# Substitutions in a nanobody directed at a DUF1579 family protein

The target was a DUF1579 family protein from the FCB group: MESDLNAAQPPRPGPEHAALAPFIGRWRTSGQVLASGSAPALEIAGVDEYEWLPGGFFLLHRVDVRIGGEPARALEIIGWDAGRGTYFMRSFDDQGNAGEMQARVHADGTWRFAGDTERFTGVFSDGGDTLTGRWERREGDEWLPWMDVHLTKGDG

The starting binder was a 122-residue nanobody: QVQLVESGGGSAQPGGSLRLSCAVSGSIQGILFIGWFRQAPGKQRELVARISNRSGRTNYADSVKGRFTISRDNGWNTVYLQSNSLKPEDSAVYYCNVLKLKYVGYGLEEYWGQGTQVTVSS

A model of the two together, with the target as the first chain:
């Protein structure tokens, strides 16, 4: 712990990187795109998996879900941007799309991921074995609920 | 960034047929579902039919099952709604709709056409 000041030593992950640890694991995902006045709900089901990349600075997040039965697969990299003082997430899907969000963890352990017009709020519970989250989208100056997800750790 | 252009609306007699078309263009990568909704005066917009872009599976409202068929022409990115055995209750503005991935897995966008009127006389 004391050796991080030595200029000749390789860098090591710090507290901000360690804060990502609750995501680690293989999660059974369930949820839905919420019904709106214009569309019925769509089921979300599948697997979300997070692991450390070598070095312990970044998470690799694999998404393998179905939305209304339609496959949605992706890879996401999550890391800490010391210069900005925030986390980032970069996403790459199986349709050629790429995206980026910033994220923060609040003192109560709540995670918030946000882009320009969408945001996710997630809370770990059950000793870290459950992650419950809500996606919202911006419509003008309002944030409206859009998708709910429930992730449970393990083979299920 | 997705453009939707409906056509094929108009008037029909009870028991008649109309074929609605929706031309889909622009940034089409990541489309999950293409479908038809309708809205009668004073009512909420309701799903009529939806087709999964990759799998081709279809879903229909109970009120149109057996009468309406959704299909797709992959060569022109066109989705059709063949509307048979029309009833006065089918009178509405029909809207084409796309649900598209914006980000990996969880980011979705929704696009609507301008609508096309279907009127079934009594």
């Amino acid at each position: 712990m004391e050796s991080d000041l030595n200029a000749a030593q390789p860098p090591r992950p710090g507290p901000e990187h360690a804060a990502l640890a609750p995501f680690i694991g293989r999660w059974r995902t369930s949820g839905q795109v919420l019904a709106s006045g214009s569309a019925p709900a769509l089921e979300i089901a599948g697997v979300d998996e997070y692991e450390w990349l070598p070095g312990g600075f970044f998470l690799l997040h694999r998404v393998d879900v179905r939305i209304g039965g339609e496959p949605a697969r992706a890879l996401e990299i999550i890391g800490w941007d010391a210069g900005r003082g925030t986390y980032f997430m970069r996403s790459f899907d199986d349709q050629g799309n790429a995206g980026e969000m910033q994220a923060r963890v609040h003192a109560d352990g709540t995670w918030r991921f946000a882009g320009d017009t969408e945001r996710f709020t997630g809370v770990f519970s059950d000793g870290g074995d459950t992650l419950t989250g809500r996606w919202e989208r911006r419509e003008g100056d309002e944030w409206l609920p859009w998708m709910d997800v429930h992730l449970t750790k393990g083979d299920g | 960034q997705v453009q939707l252009v409906e056509s094929g609306g108009g008037s029909a007699q009870p028991g008649g047929s109309l074929r609605l078309s929706c031309a889909v263009s622009g940034s089409i990568q990541g489309i999950l579902f293409i479908g038809w909704f309708r809205q009668a005066p004073g009512k909420q917009r309701e799903l009529v039919a939806r087709i999964s872009n990759r799998s081709g599976r279809t879903n229909y409202a109970d009120s149109v099952k057996g009468r309406f068929t959704i299909s797709r022409d992959n060569g022109w990115n066109t989705v059709y709604l063949q509307s048979n055995s029309l009833k006065p209750e089918d009178s509405a503005v029909y809207y084409c709709n796309v649900l598209k991935l914006k980000y990996v897995g969880y980011g979705l966008e929704e696009y609507w056409g301008q609508g096309t009127q279907v009127t079934v006389s009594s």

Numbering runs sequentially along each chain, without an antibody scheme. The site spanned several target strands and their connecting loops. The binder's CDR1 and CDR2 loops gathered around target I67 to E70, while CDR3 met a hydrophobic surface, including target V63, W135, W146 and M147, interspersed with charged residues. Nothing was measured in a laboratory: all structures and outcomes were computed.

## S55→Q

Binder S55, in CDR2, only grazed target E70. Modeling suggested that, upon S55→Q, the binder retained about the same affinity, and the starting design remained the incumbent, the best so far.

Glutamine brushed target R66, G69, E70 and P71, apparently too lightly for its extra length to help.

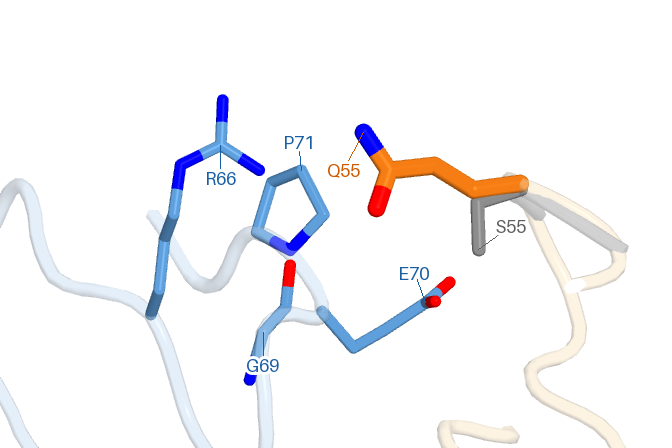
S55→Q, with the old side chain in gray, the new one in orange, and target R66, G69, E70 and P71 in blue. Only one of the repeated predictions is pictured each time, with dashes for its possible hydrogen bonds; the description keeps to bonds found in a majority of the models.

## L32→F/F33→N

In CDR1, L32 rested against target I67 and E70, and F33 against target L42, G68 and E70. The takeaway for L32→F/F33→N was that predicted binding deteriorated, and the pair was dropped.

The candidate could not be placed reliably on the target. Asparagine may have removed useful hydrophobic surface, or the new phenylalanine may have crowded its neighbors.

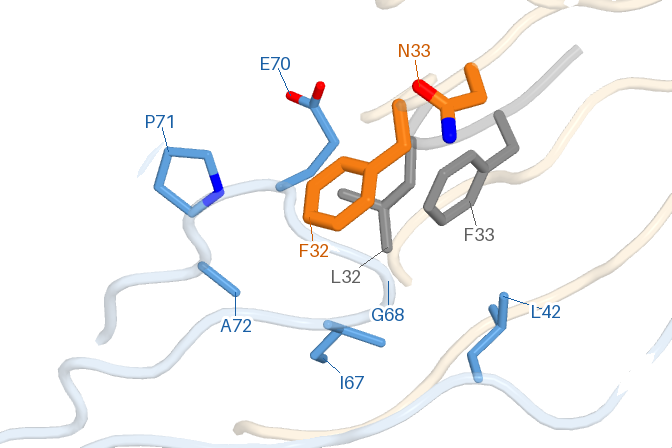
L32→F/F33→N with target L42, I67, G68, E70, P71 and A72.

## Y103→D

Binder Y103, in CDR3, lay against target G99 and E118 and hydrogen-bonded to the latter. For Y103→D, the computed result was a gain in binding, making this candidate the incumbent.

Aspartate contacted target A98 and G99 and formed a backbone-to-backbone hydrogen bond with that glycine. The smaller residue probably let the loop approach the target strand closely enough for the main chains to pair.

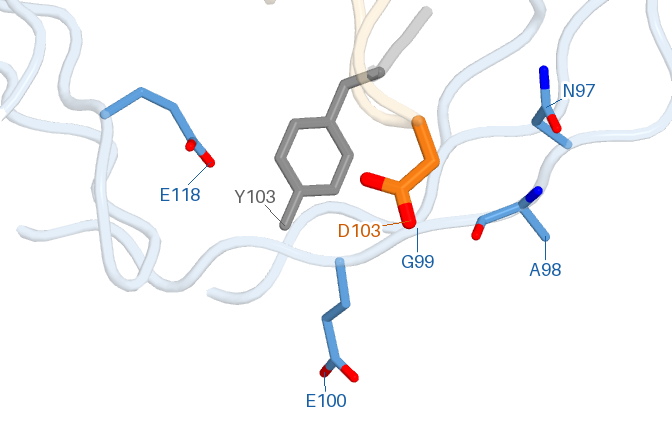
Y103→D with target N97, A98, G99, E100 and E118.

## S55→A

In the new incumbent, binder S55 hydrogen-bonded to target E70. When S55→A was introduced, predicted binding was weakened, so serine stayed.

Alanine, lacking a hydroxyl, bonded to target E70 only through its backbone, and CDR3 lost contacts with target S91. The hydroxyl may have mattered in this particular arrangement of the loops.

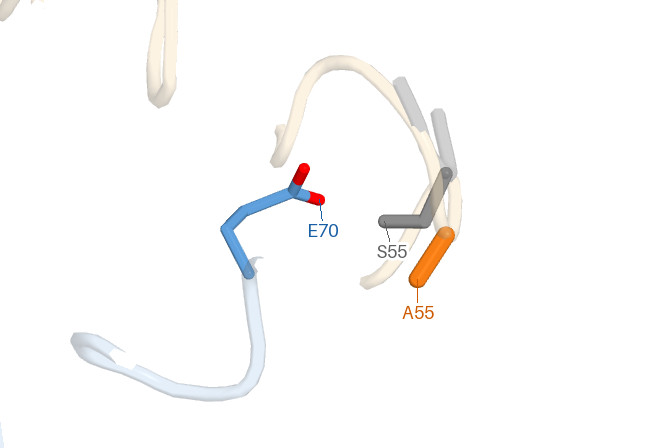
S55→A beside target E70.

## G30→L/N53→H/E110→Q

Binder G30 skimmed target Q95 and N97, binder N53 lightly touched target E70, and binder E110 formed a salt bridge with target R137. By prediction, G30→L/N53→H/E110→Q left the nanobody binding far less tightly, and the incumbent stood.

No dependable pose emerged. Neutral glutamine cannot preserve a salt bridge, a plausible cost, although added bulk at the other two positions could also have been responsible.

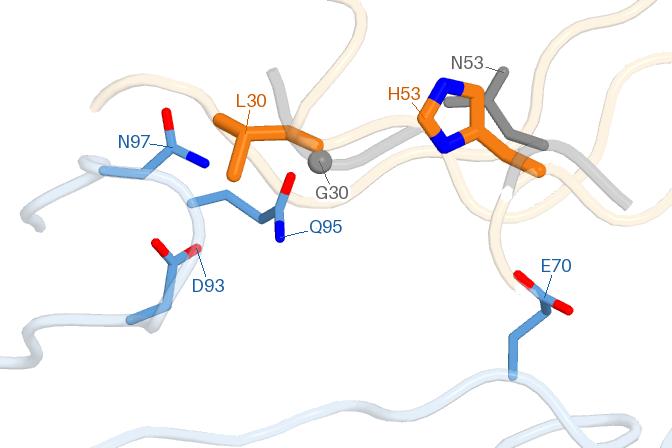
G30→L and N53→H laid onto the incumbent's pose, with target E70, D93, Q95 and N97.

## G105→P

The backbone of binder G105, in CDR3, hydrogen-bonded to target E76 and S91. Modeling suggested that the binder gained affinity upon G105→P, which was carried forward with Y103→D.

Proline nestled against target V63, A74, E76 and S91. It has no backbone NH to donate, but its ring supplies nonpolar surface and restricts loop motion. These benefits probably outweighed the lost hydrogen bonds.

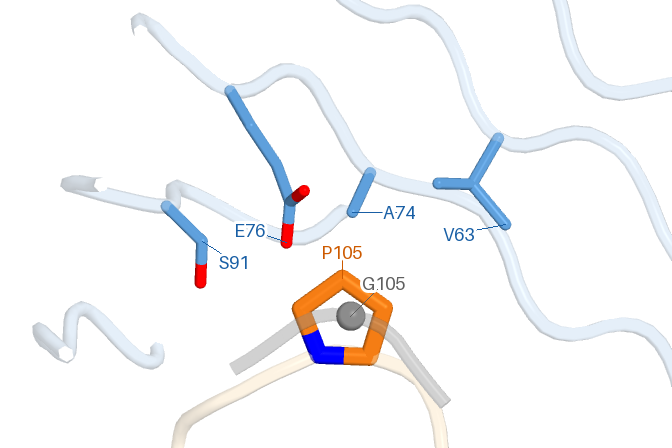
G105→P among target V63, A74, E76 and S91.

## L101→M

Binder L101, in CDR3, leaned on target A72. The takeaway for L101→M was that predicted binding held steady, so leucine was kept.

Methionine met the same alanine, suggesting that either hydrophobic side chain could cover this small patch.

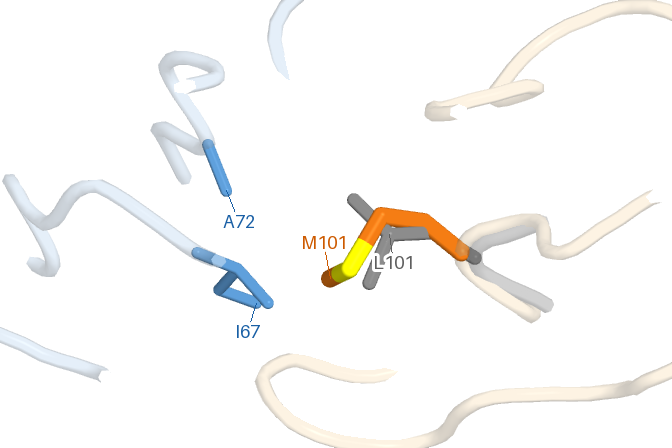
L101→M with target I67 and A72.

## Q29→L/R54→Y/D103→W

Binder Q29 grazed target Q95 and N97. Binder R54 contacted target E70 and formed a salt bridge with target D94, despite the nearby positive charge of target R73. Binder D103 touched target A98 and made backbone hydrogen bonds to target S91 and G99. For Q29→L/R54→Y/D103→W, the computed result was a large loss of binding relative to the incumbent, which was retained.

Leucine met target Q95, and tyrosine lay against target E70 and P71 without replacing the salt bridge. Tryptophan touched target G99 but made neither backbone bond. Losing the charge pair or the main-chain pairing could explain the decline, though neither was isolated.

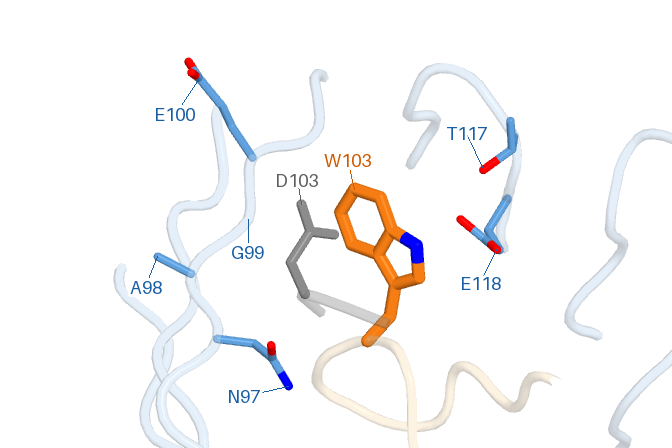
D103→W with target N97 to E100, T117 and E118.

## G30→A/R54→F/L108→V

Binder G30 lay at the fringe of target Q95 and N97, binder R54 engaged target E70 and D94, and binder L108 sat against target V33, W146 and M147. When G30→A/R54→F/L108→V was introduced, modeled binding was greatly weakened, and the candidate was set aside.

Its placement was too uncertain to assign contacts. Removal of the R54 salt bridge was again a suspect, but the shorter valine might also have fallen short of its hydrophobic partners, or alanine might have strained CDR1.

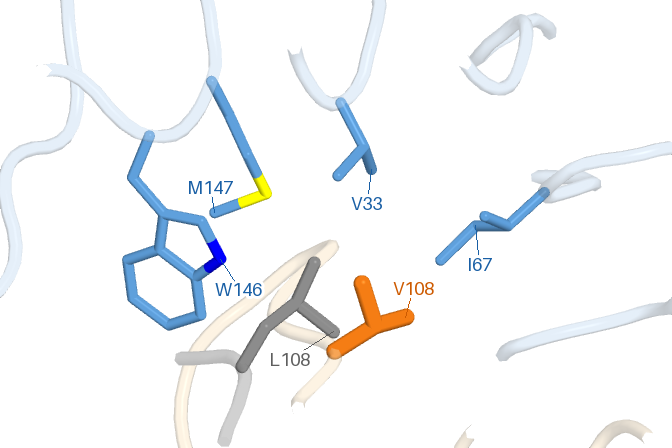
L108→V with target V33, I67, W146 and M147.

## L99→W/V104→T

In CDR3, L99 contacted target W146, while V104 touched target M89, G99, E100, M101 and E118. In the model, L99→W/V104→T left the nanobody binding less tightly, and neither substitution was kept.

Tryptophan met target V33 and L42 instead of W146, and threonine retained only target M89 and M101. Binder D103 also lost its main-chain pairing with target G99. The bulky indole may have displaced CDR3, although its effect could not be separated from threonine's.

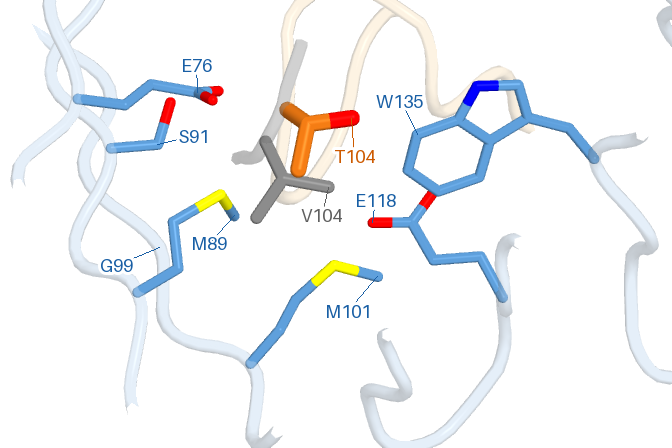
V104→T with target E76, M89, S91, G99, M101, E118 and W135.

## S55→G/G107→S

By this stage binder S55 bonded to target E70 through its backbone alone, and binder G107 had no consistent partner. Modeling suggested that, upon S55→G/G107→S, the binder gained affinity, and both substitutions entered the incumbent.

The new serine in CDR3 hydrogen-bonded to target E118. Glycine scarcely reached target E70, but binder S52 gained a hydrogen bond to it. The pair plausibly exchanged a now idle hydroxyl for one facing a carboxylate, although neither change was tested alone.

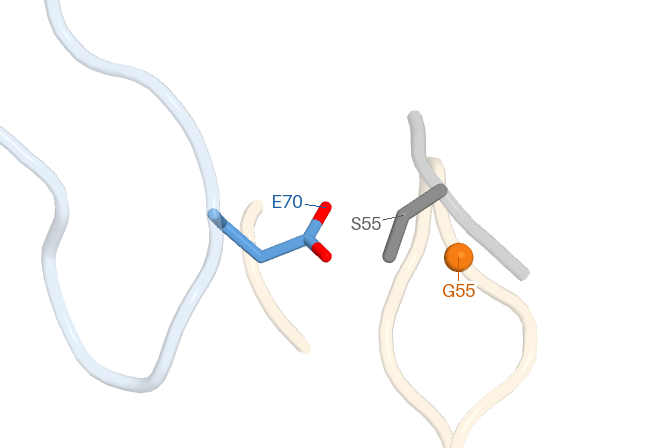
S55→G beside target E70.

## Q29→G/R57→I/V104→G

Binder Q29 rested on target Q95, and binder V104 on target S91 and G99 to M101. In CDR2, R57 hydrogen-bonded to the backbone of target G68 and G69 and formed a salt bridge with target E70. The takeaway for Q29→G/R57→I/V104→G was that predicted binding improved, and all three were carried forward.

Isoleucine lay against target G69 and both glycines made only faint contact, so the local interactions did not explain the gain. Elsewhere, binder I31 and N53 acquired hydrogen bonds to target Q95, and the backbone of binder D103 paired with target E100 in place of G99. The glycines may have allowed the loops to settle differently, but no single substitution could be credited.

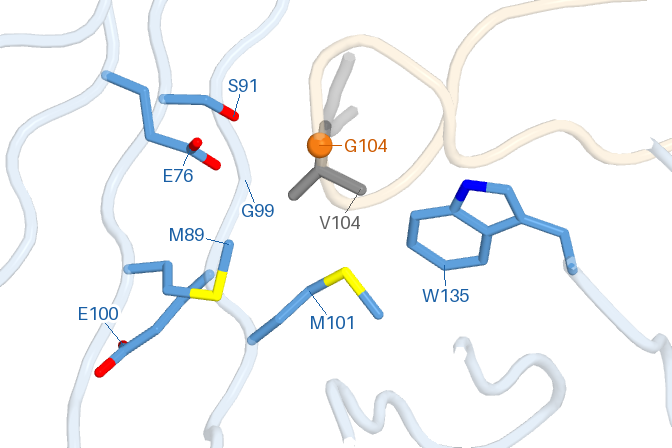
V104→G with target E76, M89, S91, G99 to M101 and W135.

## L32→V/S52→Y/S107→Y

Binder L32 contacted target I67 and E70, binder S52 touched that same glutamate, and binder S107 hydrogen-bonded to target E118. For L32→V/S52→Y/S107→Y, the computed result was a large loss of binding, leaving the incumbent in place.

The model gave no trustworthy arrangement of the complex. Two tyrosines may have overfilled spaces suited to serine, and shortening the leucine could have added to the cost.

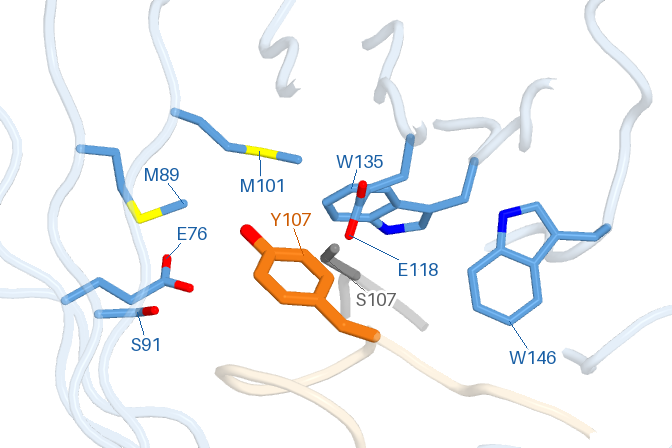
S107→Y with target E76, M89, S91, M101, E118, W135 and W146.

## L108→W

Binder L108 still occupied the patch formed by target V33, W146 and M147. When L108→W was introduced, predicted binding was sharply weakened, so leucine remained.

Tryptophan kept those partners and also reached target L42 and I67. However, backbone hydrogen bonds from binder K102 to target N97 and from binder D103 to target E100 disappeared. The larger ring probably shifted CDR3, gaining local contact at the expense of the loop's overall fit.

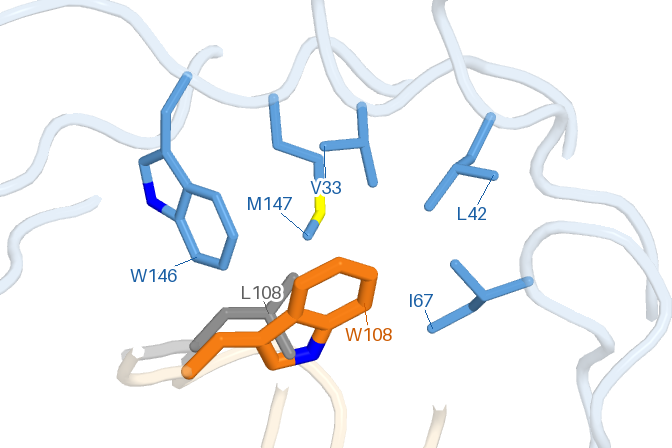
L108→W among target V33, L42, I67, W146 and M147.

## G29→S/I34→L/G55→V

Binder G29 brushed target Q95 and N97, while binder I34 and G55 had no persistent target contacts. As modeled, G29→S/I34→L/G55→V left the nanobody binding about as tightly, and the incumbent was unchanged.

Serine remained peripheral and leucine found no partner. Valine touched target P71 and made a backbone hydrogen bond to target E70, while binder I31 lost its bond to target Q95. These small changes may have offset one another.

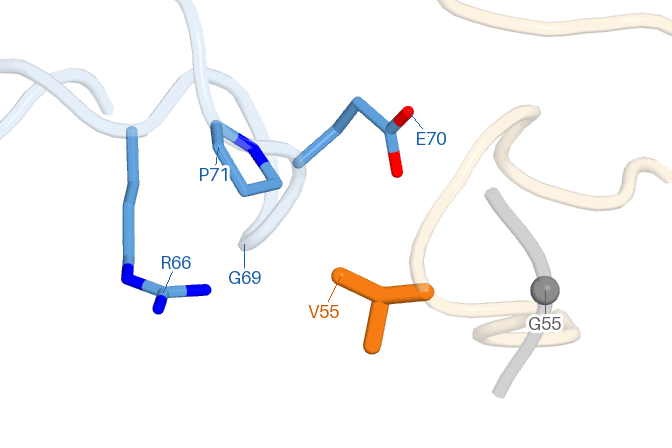
G55→V with target R66, G69, E70 and P71.

## Q29→G/S55→G/R57→I/Y103→D/V104→G/G105→P/G107→S

The best design overall, reached with Q29→G/R57→I/V104→G, had a confidently modeled interface and was predicted to bind far better than the starting nanobody.

Its sequence was: QVQLVESGGGSAQPGGSLRLSCAVSGSIGGILFIGWFRQAPGKQRELVARISNRGGITNYADSVKGRFTISRDNGWNTVYLQSNSLKPEDSAVYYCNVLKLKDGPYSLEEYWGQGTQVTVSS

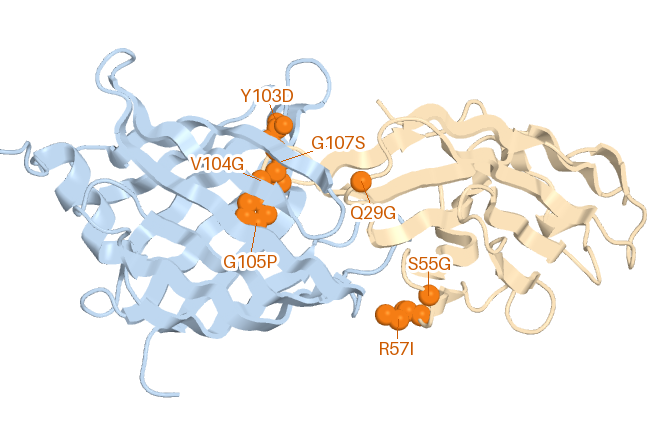
The whole final complex, with the target in pale blue, the binder in pale orange and side chains that differ from the start as orange spheres.

The predictions favored a CDR3 with compact residues around its hydrophobic anchors. Binder Y106 supplied an aromatic ring for target V63, V65, W135 and M147 and a hydroxyl for target D48, while binder L99 and L108 covered target W146. The clearest individual gains came from binder D103, whose backbone paired with a target strand despite nearby acidic residues, and binder P105, which fitted against target V63 and E76. Glycine at binder position 104 and serine at 107, facing target E118, were favored only as parts of combinations.

Around this core, the favored designs kept hydrophobic binder L32 and F33 against target I67 and L42, positive binder R54 opposite target D94, and negative binder E110 opposite target R137. The evidence for these came from contacts and grouped substitutions. Binder position 101 tolerated methionine, and the preference at 55 appeared to depend on its surroundings.

The predictions argued against tryptophan at binder position 108, and against combinations that removed either of those salt bridges or introduced large aromatics at binder positions 52, 99, 103 or 107. Overall, they favored side chains small enough to let the CDR3 backbone lie against the target, even where larger ones touched more of it.